User: What surface does this minibinder cover on its target, a DUF2922 domain-containing protein from Acetobacterium?

Target: MPDYKLVMVFKNSEDKSTTMTISEADPTVTQANAVAAMDAILAANIFQPNGLTLVSKVDCKLVATTESDFYDKPAI

Starting binder: MEKEVKEVKKLLEEYAEAGSPLIRGLVKQAMKQLEELAKALEGASEEVAAAAMSRQRRRYKAFLEKIIKMEEQQ

Co-folded model of the target and the binder:
């Protein structure tokens, strides 16, 4: 089963992109809920990464990572 | 300020335990921010630091409740 991350990219007050990542995201997360969460983050001004205000949304992605194990160390 | 930090952590943990994957992830972001805020306040008076933490606790609560309501309406 893939590992899912919700990646939210915002623009801060210095016009630079900053990324907030939700690990162990639910693969059924809707676009509407993810974007609404970004809007709520902006409206509340709840997070200031590096002390800077977030001002706009840049991107929102659900990223799936799949691993193939070619060798596992034996348990001892 | 240790008391107030513990109160914020307790609040966040309660939301994460009962919350959706989205809520749990937002709590992790809040925990990271809380650590940075506590470090930034090490030079402040205890009174200033405690007030900042109490304010932050109220802000996290209001925000997380908004997310919960948003998810319930979907």
């Amino acid at each position: 089963m893939p590992d899912y991350k919700l990646v939210m990219v915002f623009k801060n007050s210095e016009d630079k992109s900053t990324t907030m990542t939700i690990s162990e995201a639910d693969p059924t997360v809707t676009q509407a809920n993810a974007v609404a969460a970004m809007d709520a983050i902006l409206a509340a001004n709840i997070f200031q990464p590096n002390g800077l205000t977030l001002v706009s949304k840049v991107d929102c992605k659900l990223v799936a990572t799949t691993e193939s194990d070619f060798y596992d160390k034996p348990a001892i | 300020m240790e008391k107030e930090v513990k109160e914020v952590k307790k609040l966040l943990e309660e939301y994460a335990e009962a919350g959706s994957p989205l809520i749990r992830g937002l709590v992790k972001q809040a925990m990271k921010q809380l650590e940075e805020l506590a470090k930034a306040l090490e030079g402040a008076s205890e009174e200033v630091a405690a007030a900042a933490m109490s304010r932050q606790r109220r802000r996290y609560k209001a925000f997380l409740e908004k997310i919960i309501k948003m998810e319930e309406q979907q």

Advisor: It covers a largely nonpolar patch formed by a target strand around Met20 and Ile22, an alanine-rich helix running from Asn33 to Ala44, and a loop carrying Ile46 and Phe47. The binder meets it with its second and third helices. All structures and binding effects here are computed, not measured, and may be mistaken.

User: What does L37N+R59K do?

Advisor: It brings a predicted gain and becomes the best design so far. Binder position 37, in helix 2, has no stable contact either way. In helix 3, Lys59 still rests on target Ile46 but lacks the arginine's hydrogen bonds to the backbone of Ala44 and Asn45. Binder Gln33 shifts its backbone hydrogen bond from target Ile46 to Gln48, and binder Glu36 gains one to target Asn50. A better fit along this loop may help, though neither replacement can be credited alone.

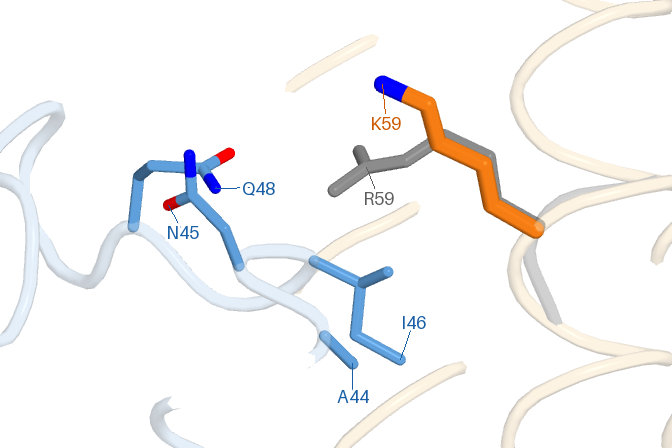
R59K beside target Ala44, Asn45, Ile46 and Gln48, with the old side chain gray, the new one orange and target residues blue. Only one of the repeated predictions is pictured each time, with dashes for its possible hydrogen bonds; some don't hold up in repeat predictions, and the text doesn't count them.

User: And L22K+Q29N on top of that?

Advisor: This mutant comes out behind in the prediction. In helix 2, Asn29 keeps the glutamine's contacts with target Met20, Phe47 and the Thr21 backbone. Lys22 trades a light touch on target Leu6, Ile22 and Ala37 for a hydrogen bond to Asn33, while binder Ile67 and Met70 lose target Ala37. A charge may be unwelcome in this greasy corner, but the shorter Asn29 could also contribute.

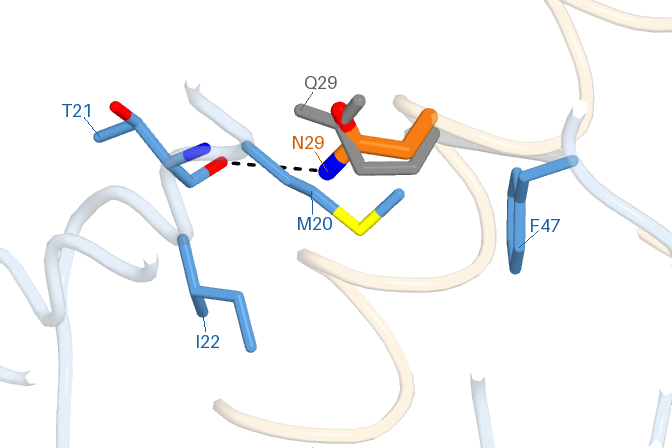
Q29N with target Met20, Thr21, Ile22 and Phe47.

User: What about Q29H?

Advisor: It is predicted to be advantageous and is carried forward. His29 makes the same contacts as the glutamine, and binder Leu22 now settles against target Ile22, although the hydrogen bonds to target Asn50 and Asn33 disappear. The flat ring plausibly fits well against target Met20 and Phe47 while still bonding to the strand's backbone.

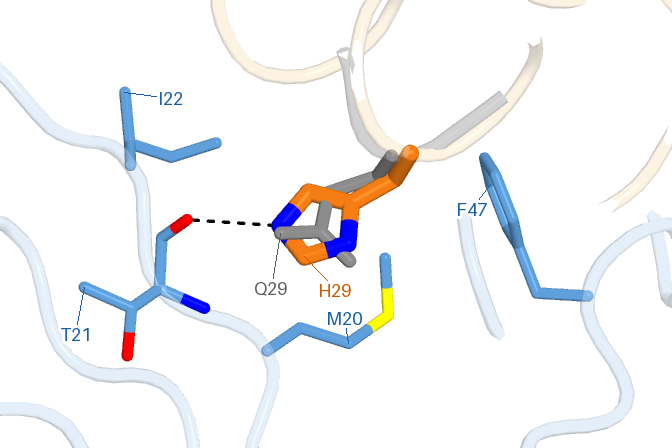
Q29H with target Met20, Thr21, Ile22 and Phe47.

User: How does E17A fare?

Advisor: It is predicted to be tolerated, with no advantage, so Glu17 stays. Neither side chain at this helix 1 position holds on to the target.

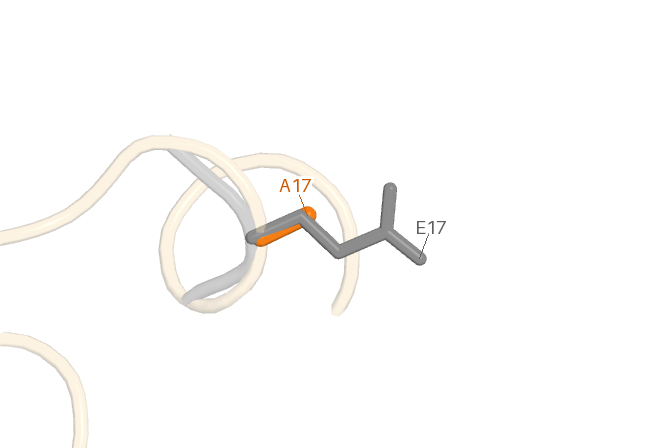
E17A, with no target residue near enough to draw.

User: What happens with K66V?

Advisor: The result is a predicted loss. Valine in helix 3 lies against target Ala40, as lysine does. Binder Ala30 and Gln33 gain contacts with the target loop, but binder Leu22, His29 and Ile67 lose target Ile22, Phe47 and Ala37, respectively. A short, branched residue suits helices poorly and may shift how the binder sits.

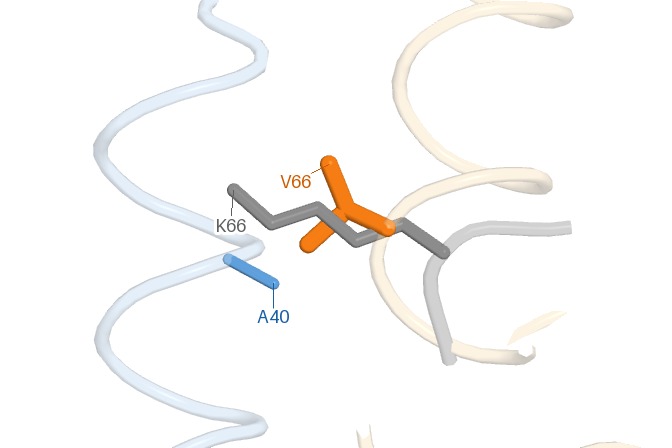
K66V beside target Ala40.

User: And L22N+F63I+I67Y+E71D?

Advisor: That mutant is far inferior by the score, and no reliable bound arrangement emerges. It alters binder Leu22 on target Ile22, Ile67 on target Ala37, the peripheral Glu71, and Phe63, which spans target Ala40, Ile41, Ala44, Ile46 and Phe47. Disturbing so much nonpolar packing probably explains it, though no single replacement can be blamed.

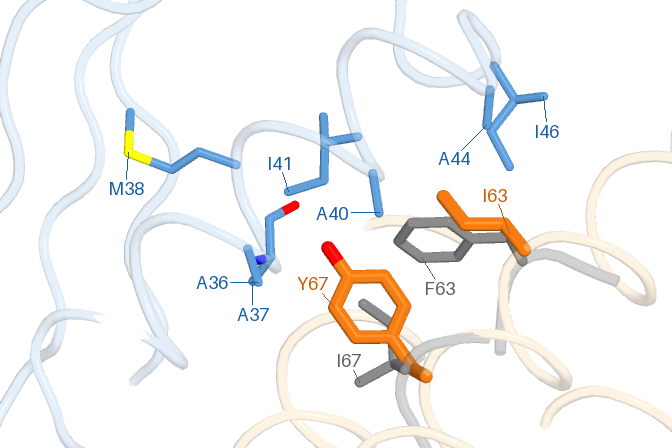
F63I and I67Y near target Ala37, Ala40, Ile41, Ala44 and Ile46.

User: What does L22W+L26V+H29F+K66M give?

Advisor: A large predicted loss. Binder Trp22 reaches beyond target Ile22 to Leu6, Met8 and Ala37, and Phe29 adds target Thr18 and Pro49 but cannot bond to the Thr21 backbone. Val26 exchanges target Ile22 and Ile41 for Met20, and Met66 only grazes target Ala40. Despite a new salt bridge from binder Arg24 to target Glu24, binder Phe63 loses target Phe47. The bigger rings may gain reach at the expense of the central fit.

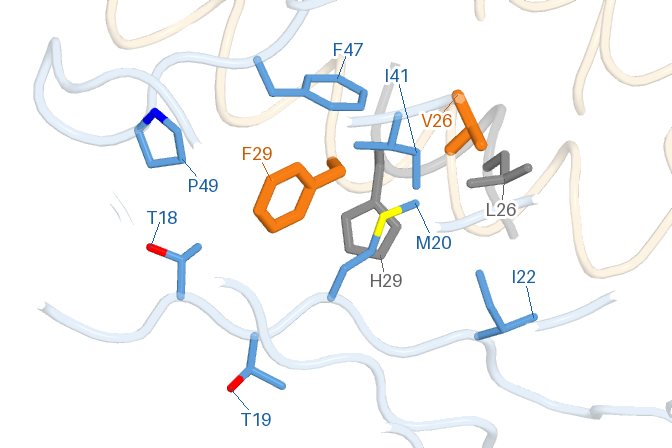
H29F and L26V near target Thr18, Met20, Ile22, Ile41, Phe47 and Pro49.

User: Does E42R matter?

Advisor: It comes out level in the prediction and is not adopted. This helix 2 position has no lasting target contact with either charge.

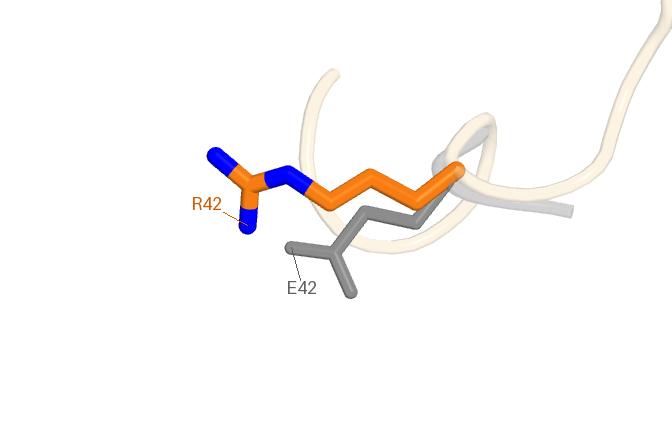
E42R, with no target residue within drawing range.

User: How about L26Y+Q33K+Y60R+F63M?

Advisor: It is predicted to be severely damaging, and the binder cannot be placed with confidence. The mutant replaces Leu26 on target Ile22 and Ile41, Gln33 with its bond to the target Gln48 backbone, Tyr60 on target Ile46, and the central Phe63. Losing several supports together is the likely cause, but their shares cannot be separated.

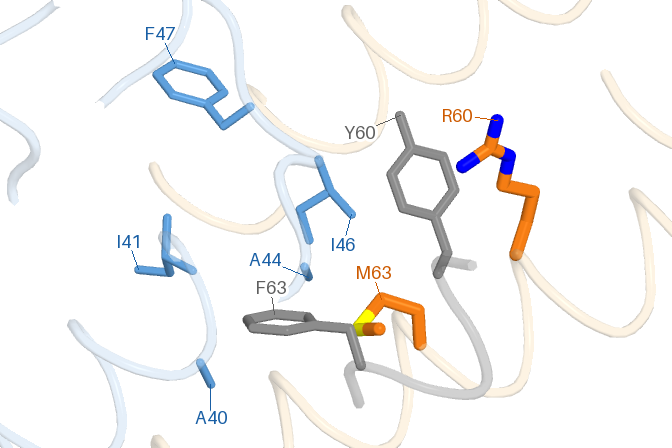
F63M and Y60R near target Ala40, Ile41, Ala44, Ile46 and Phe47.

User: And H29I+E71Q?

Advisor: This pair comes out far behind in the prediction. Ile29 still touches target Met20 and Phe47 but has no polar group for the Thr21 backbone, and Gln71 gives up a faint contact with target Asn33. Binder Leu26 and Met70 also lose packing against the target helix. As with Phe29, the missing hydrogen bond is a suspect, although neither replacement at 29 appears alone.

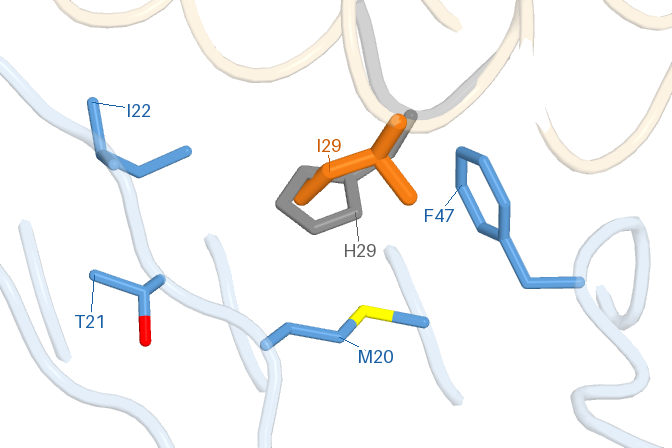
H29I with target Met20, Thr21, Ile22 and Phe47.

User: What about K9R?

Advisor: The prediction is essentially unchanged, so Lys9 remains. This helix 1 position stays clear of the target. Binder Gln74 regains its hydrogen bond to target Asn33, without evident benefit.

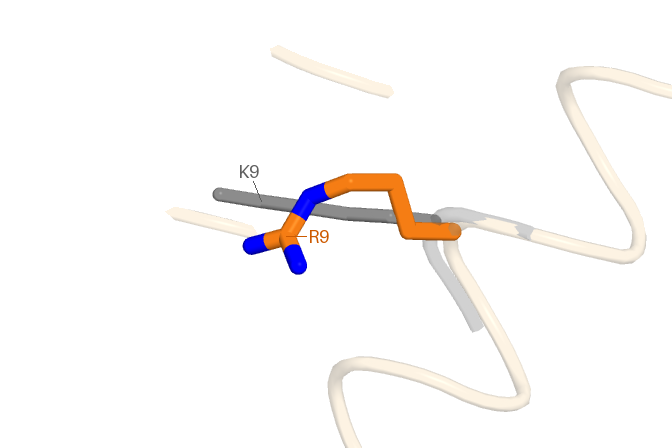
K9R, with no target residue close enough to show.

User: How does E42R+K66R+Q73N+Q74S do?

Advisor: It is superior by the score and becomes the best design so far. Arg66 keeps the lysine's contact with target Ala40, and at the binder's tip Ser74 hydrogen-bonds to target Asn33, where glutamine only rested against it. Positions 42 and 73 make no persistent contact. E42R alone is neutral, so the others probably matter more, but the contacts do not settle which.

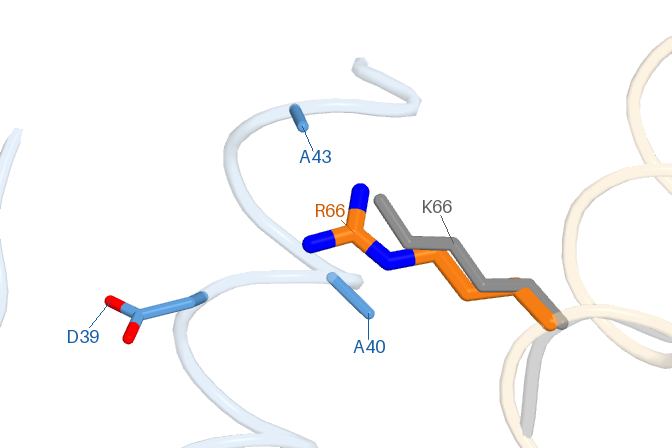
K66R beside target Asp39, Ala40 and Ala43.

User: What does Q33L do?

Advisor: It causes a large predicted loss. Leucine keeps contact with target Phe47 but loses both the packing and the backbone hydrogen bond at target Gln48. As the only replacement here, it suggests that this loop needs a polar partner as well as nonpolar cover.

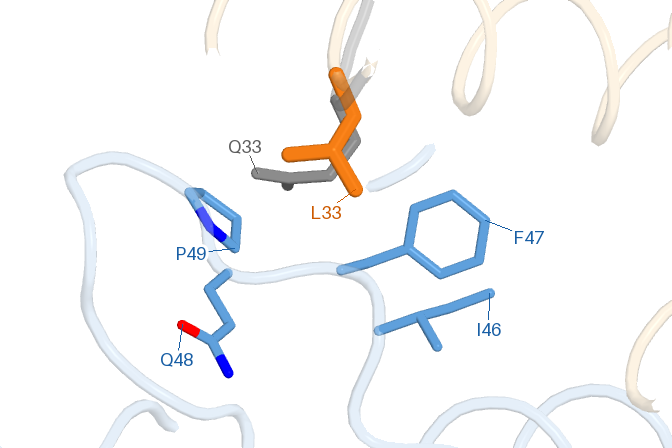
Q33L with target Ile46, Phe47, Gln48 and Pro49.

User: And K59F+Y60L+R66L+S74T?

Advisor: It is far inferior by the score. Phe59 and Leu60 stay on target Ile46, and Leu66 on target Ala40, so the greasier side chains find no new partners. Thr74 loses the serine's hydrogen bond to target Asn33, binder Met70 slips off that residue too, and binder Pro21 leaves target Asp26. These losses at the rim may contribute, but hardly explain so large a drop.

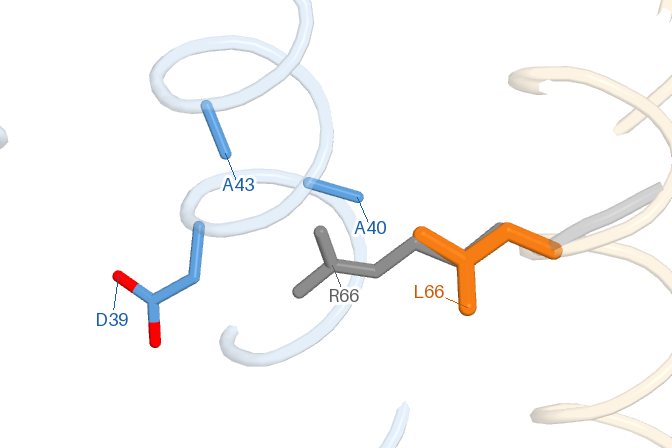
R66L beside target Asp39, Ala40 and Ala43.

User: What about Y60R alone?

Advisor: It is predicted to be tolerated, without a gain, so Tyr60 stays. Arginine only brushes target Ile46, while binder Ala30 gains target Phe47 and binder Met70 loses target Ala37. The tyrosine ring seems dispensable, which points to the other replacements in the earlier mutant containing Y60R.

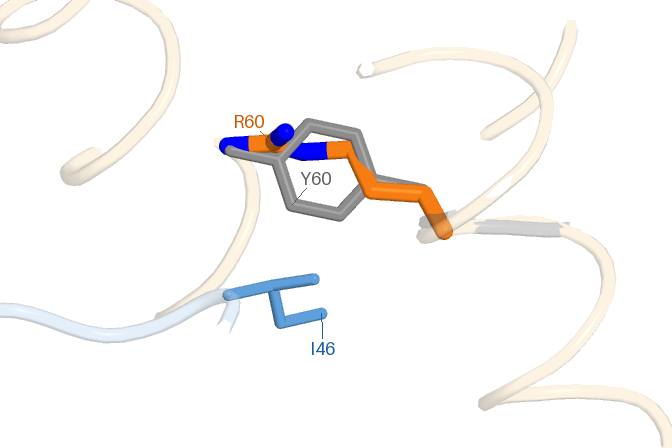
Y60R beside target Ile46.

User: And A30Y+Y60P?

Advisor: It is predicted to be strongly damaging. In helix 2, Tyr30 presses on target Ile46 and Phe47, where alanine only skims Phe47, and binder Gln33 loses packing on target Gln48. Pro60 scarcely reaches target Ile46, but the same is true of the tolerated arginine. Proline distorting helix 3, or crowding by Tyr30, is a likelier cause.

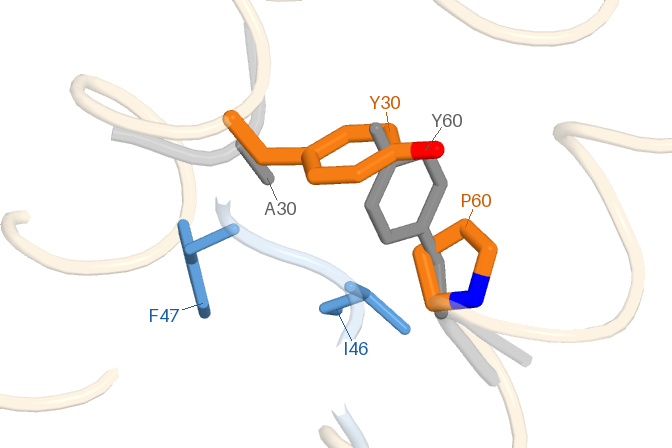
A30Y and Y60P near target Ile46 and Phe47.

User: How does G25N+Y60L fare?

Advisor: It comes out behind in the prediction. Leu60 retains the contact with target Ile46. In helix 2, where glycine hardly meets target Ile22, Asn25 packs against Ile22 and Ser23 and bonds to the Ser23 backbone. However, binder Pro21 loses target Asp26 and binder Leu26 loses target Ile41. The added side chain may prop the helix away, though Leu60 could share the blame.

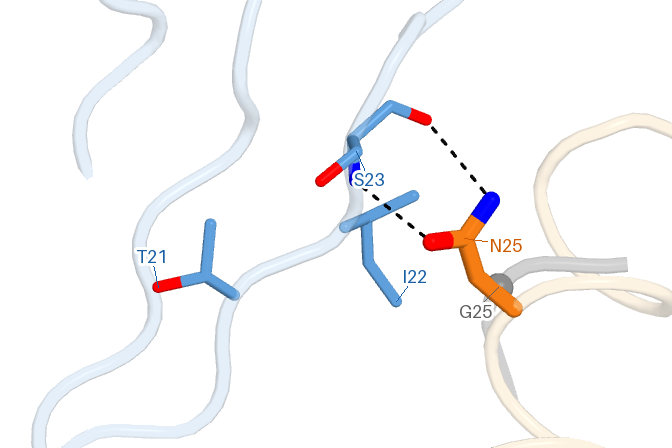
G25N with target Thr21, Ile22 and Ser23.

User: Which design is best overall?

Advisor: The one carrying Q29H+L37N+E42R+R59K+K66R+Q73N+Q74S. It comes out far ahead of the start in the prediction, with a confidently modelled interface.

Final binder: MEKEVKEVKKLLEEYAEAGSPLIRGLVKHAMKQLEENAKALRGASEEVAAAAMSRQRRKYKAFLERIIKMEENS

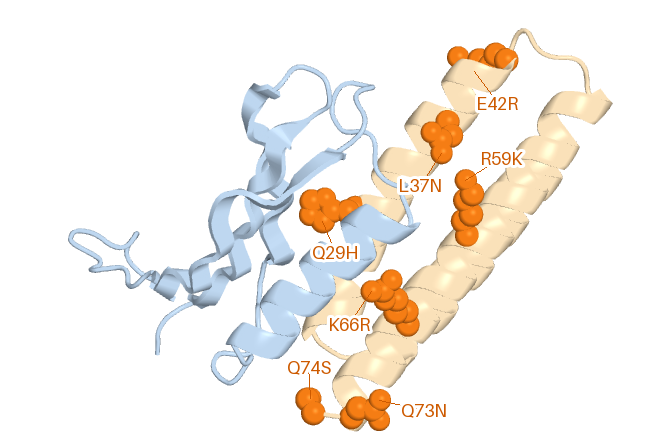
The final complex, with the target pale blue, the binder pale orange and side chains that differ from the start as orange spheres.

User: So what does this target want from a binder?

Advisor: The predictions favor a nonpolar center edged with hydrogen bonds to the target's backbone. The clearest evidence is for binder His29, which lies on target Met20 and Phe47 and bonds to Thr21, and binder Gln33, which bonds to target Gln48. Combined replacements suggest keeping Phe63 across the target helix and loop, leucines at 22 and 26 on target Ile22, and Ile67 on target Ala37, where Met70 also packs.

At the binder's rim, they favor a long basic side chain at 66 and, less certainly, Lys59 and Ser74. Position 60 accepts tyrosine or arginine, and the replacements at 9, 17 and 42 matter little. They argue against leucine at 33 and valine at 66 and, more tentatively, against purely nonpolar residues at 29, added bulk at 25 or 30, and proline within helix 3.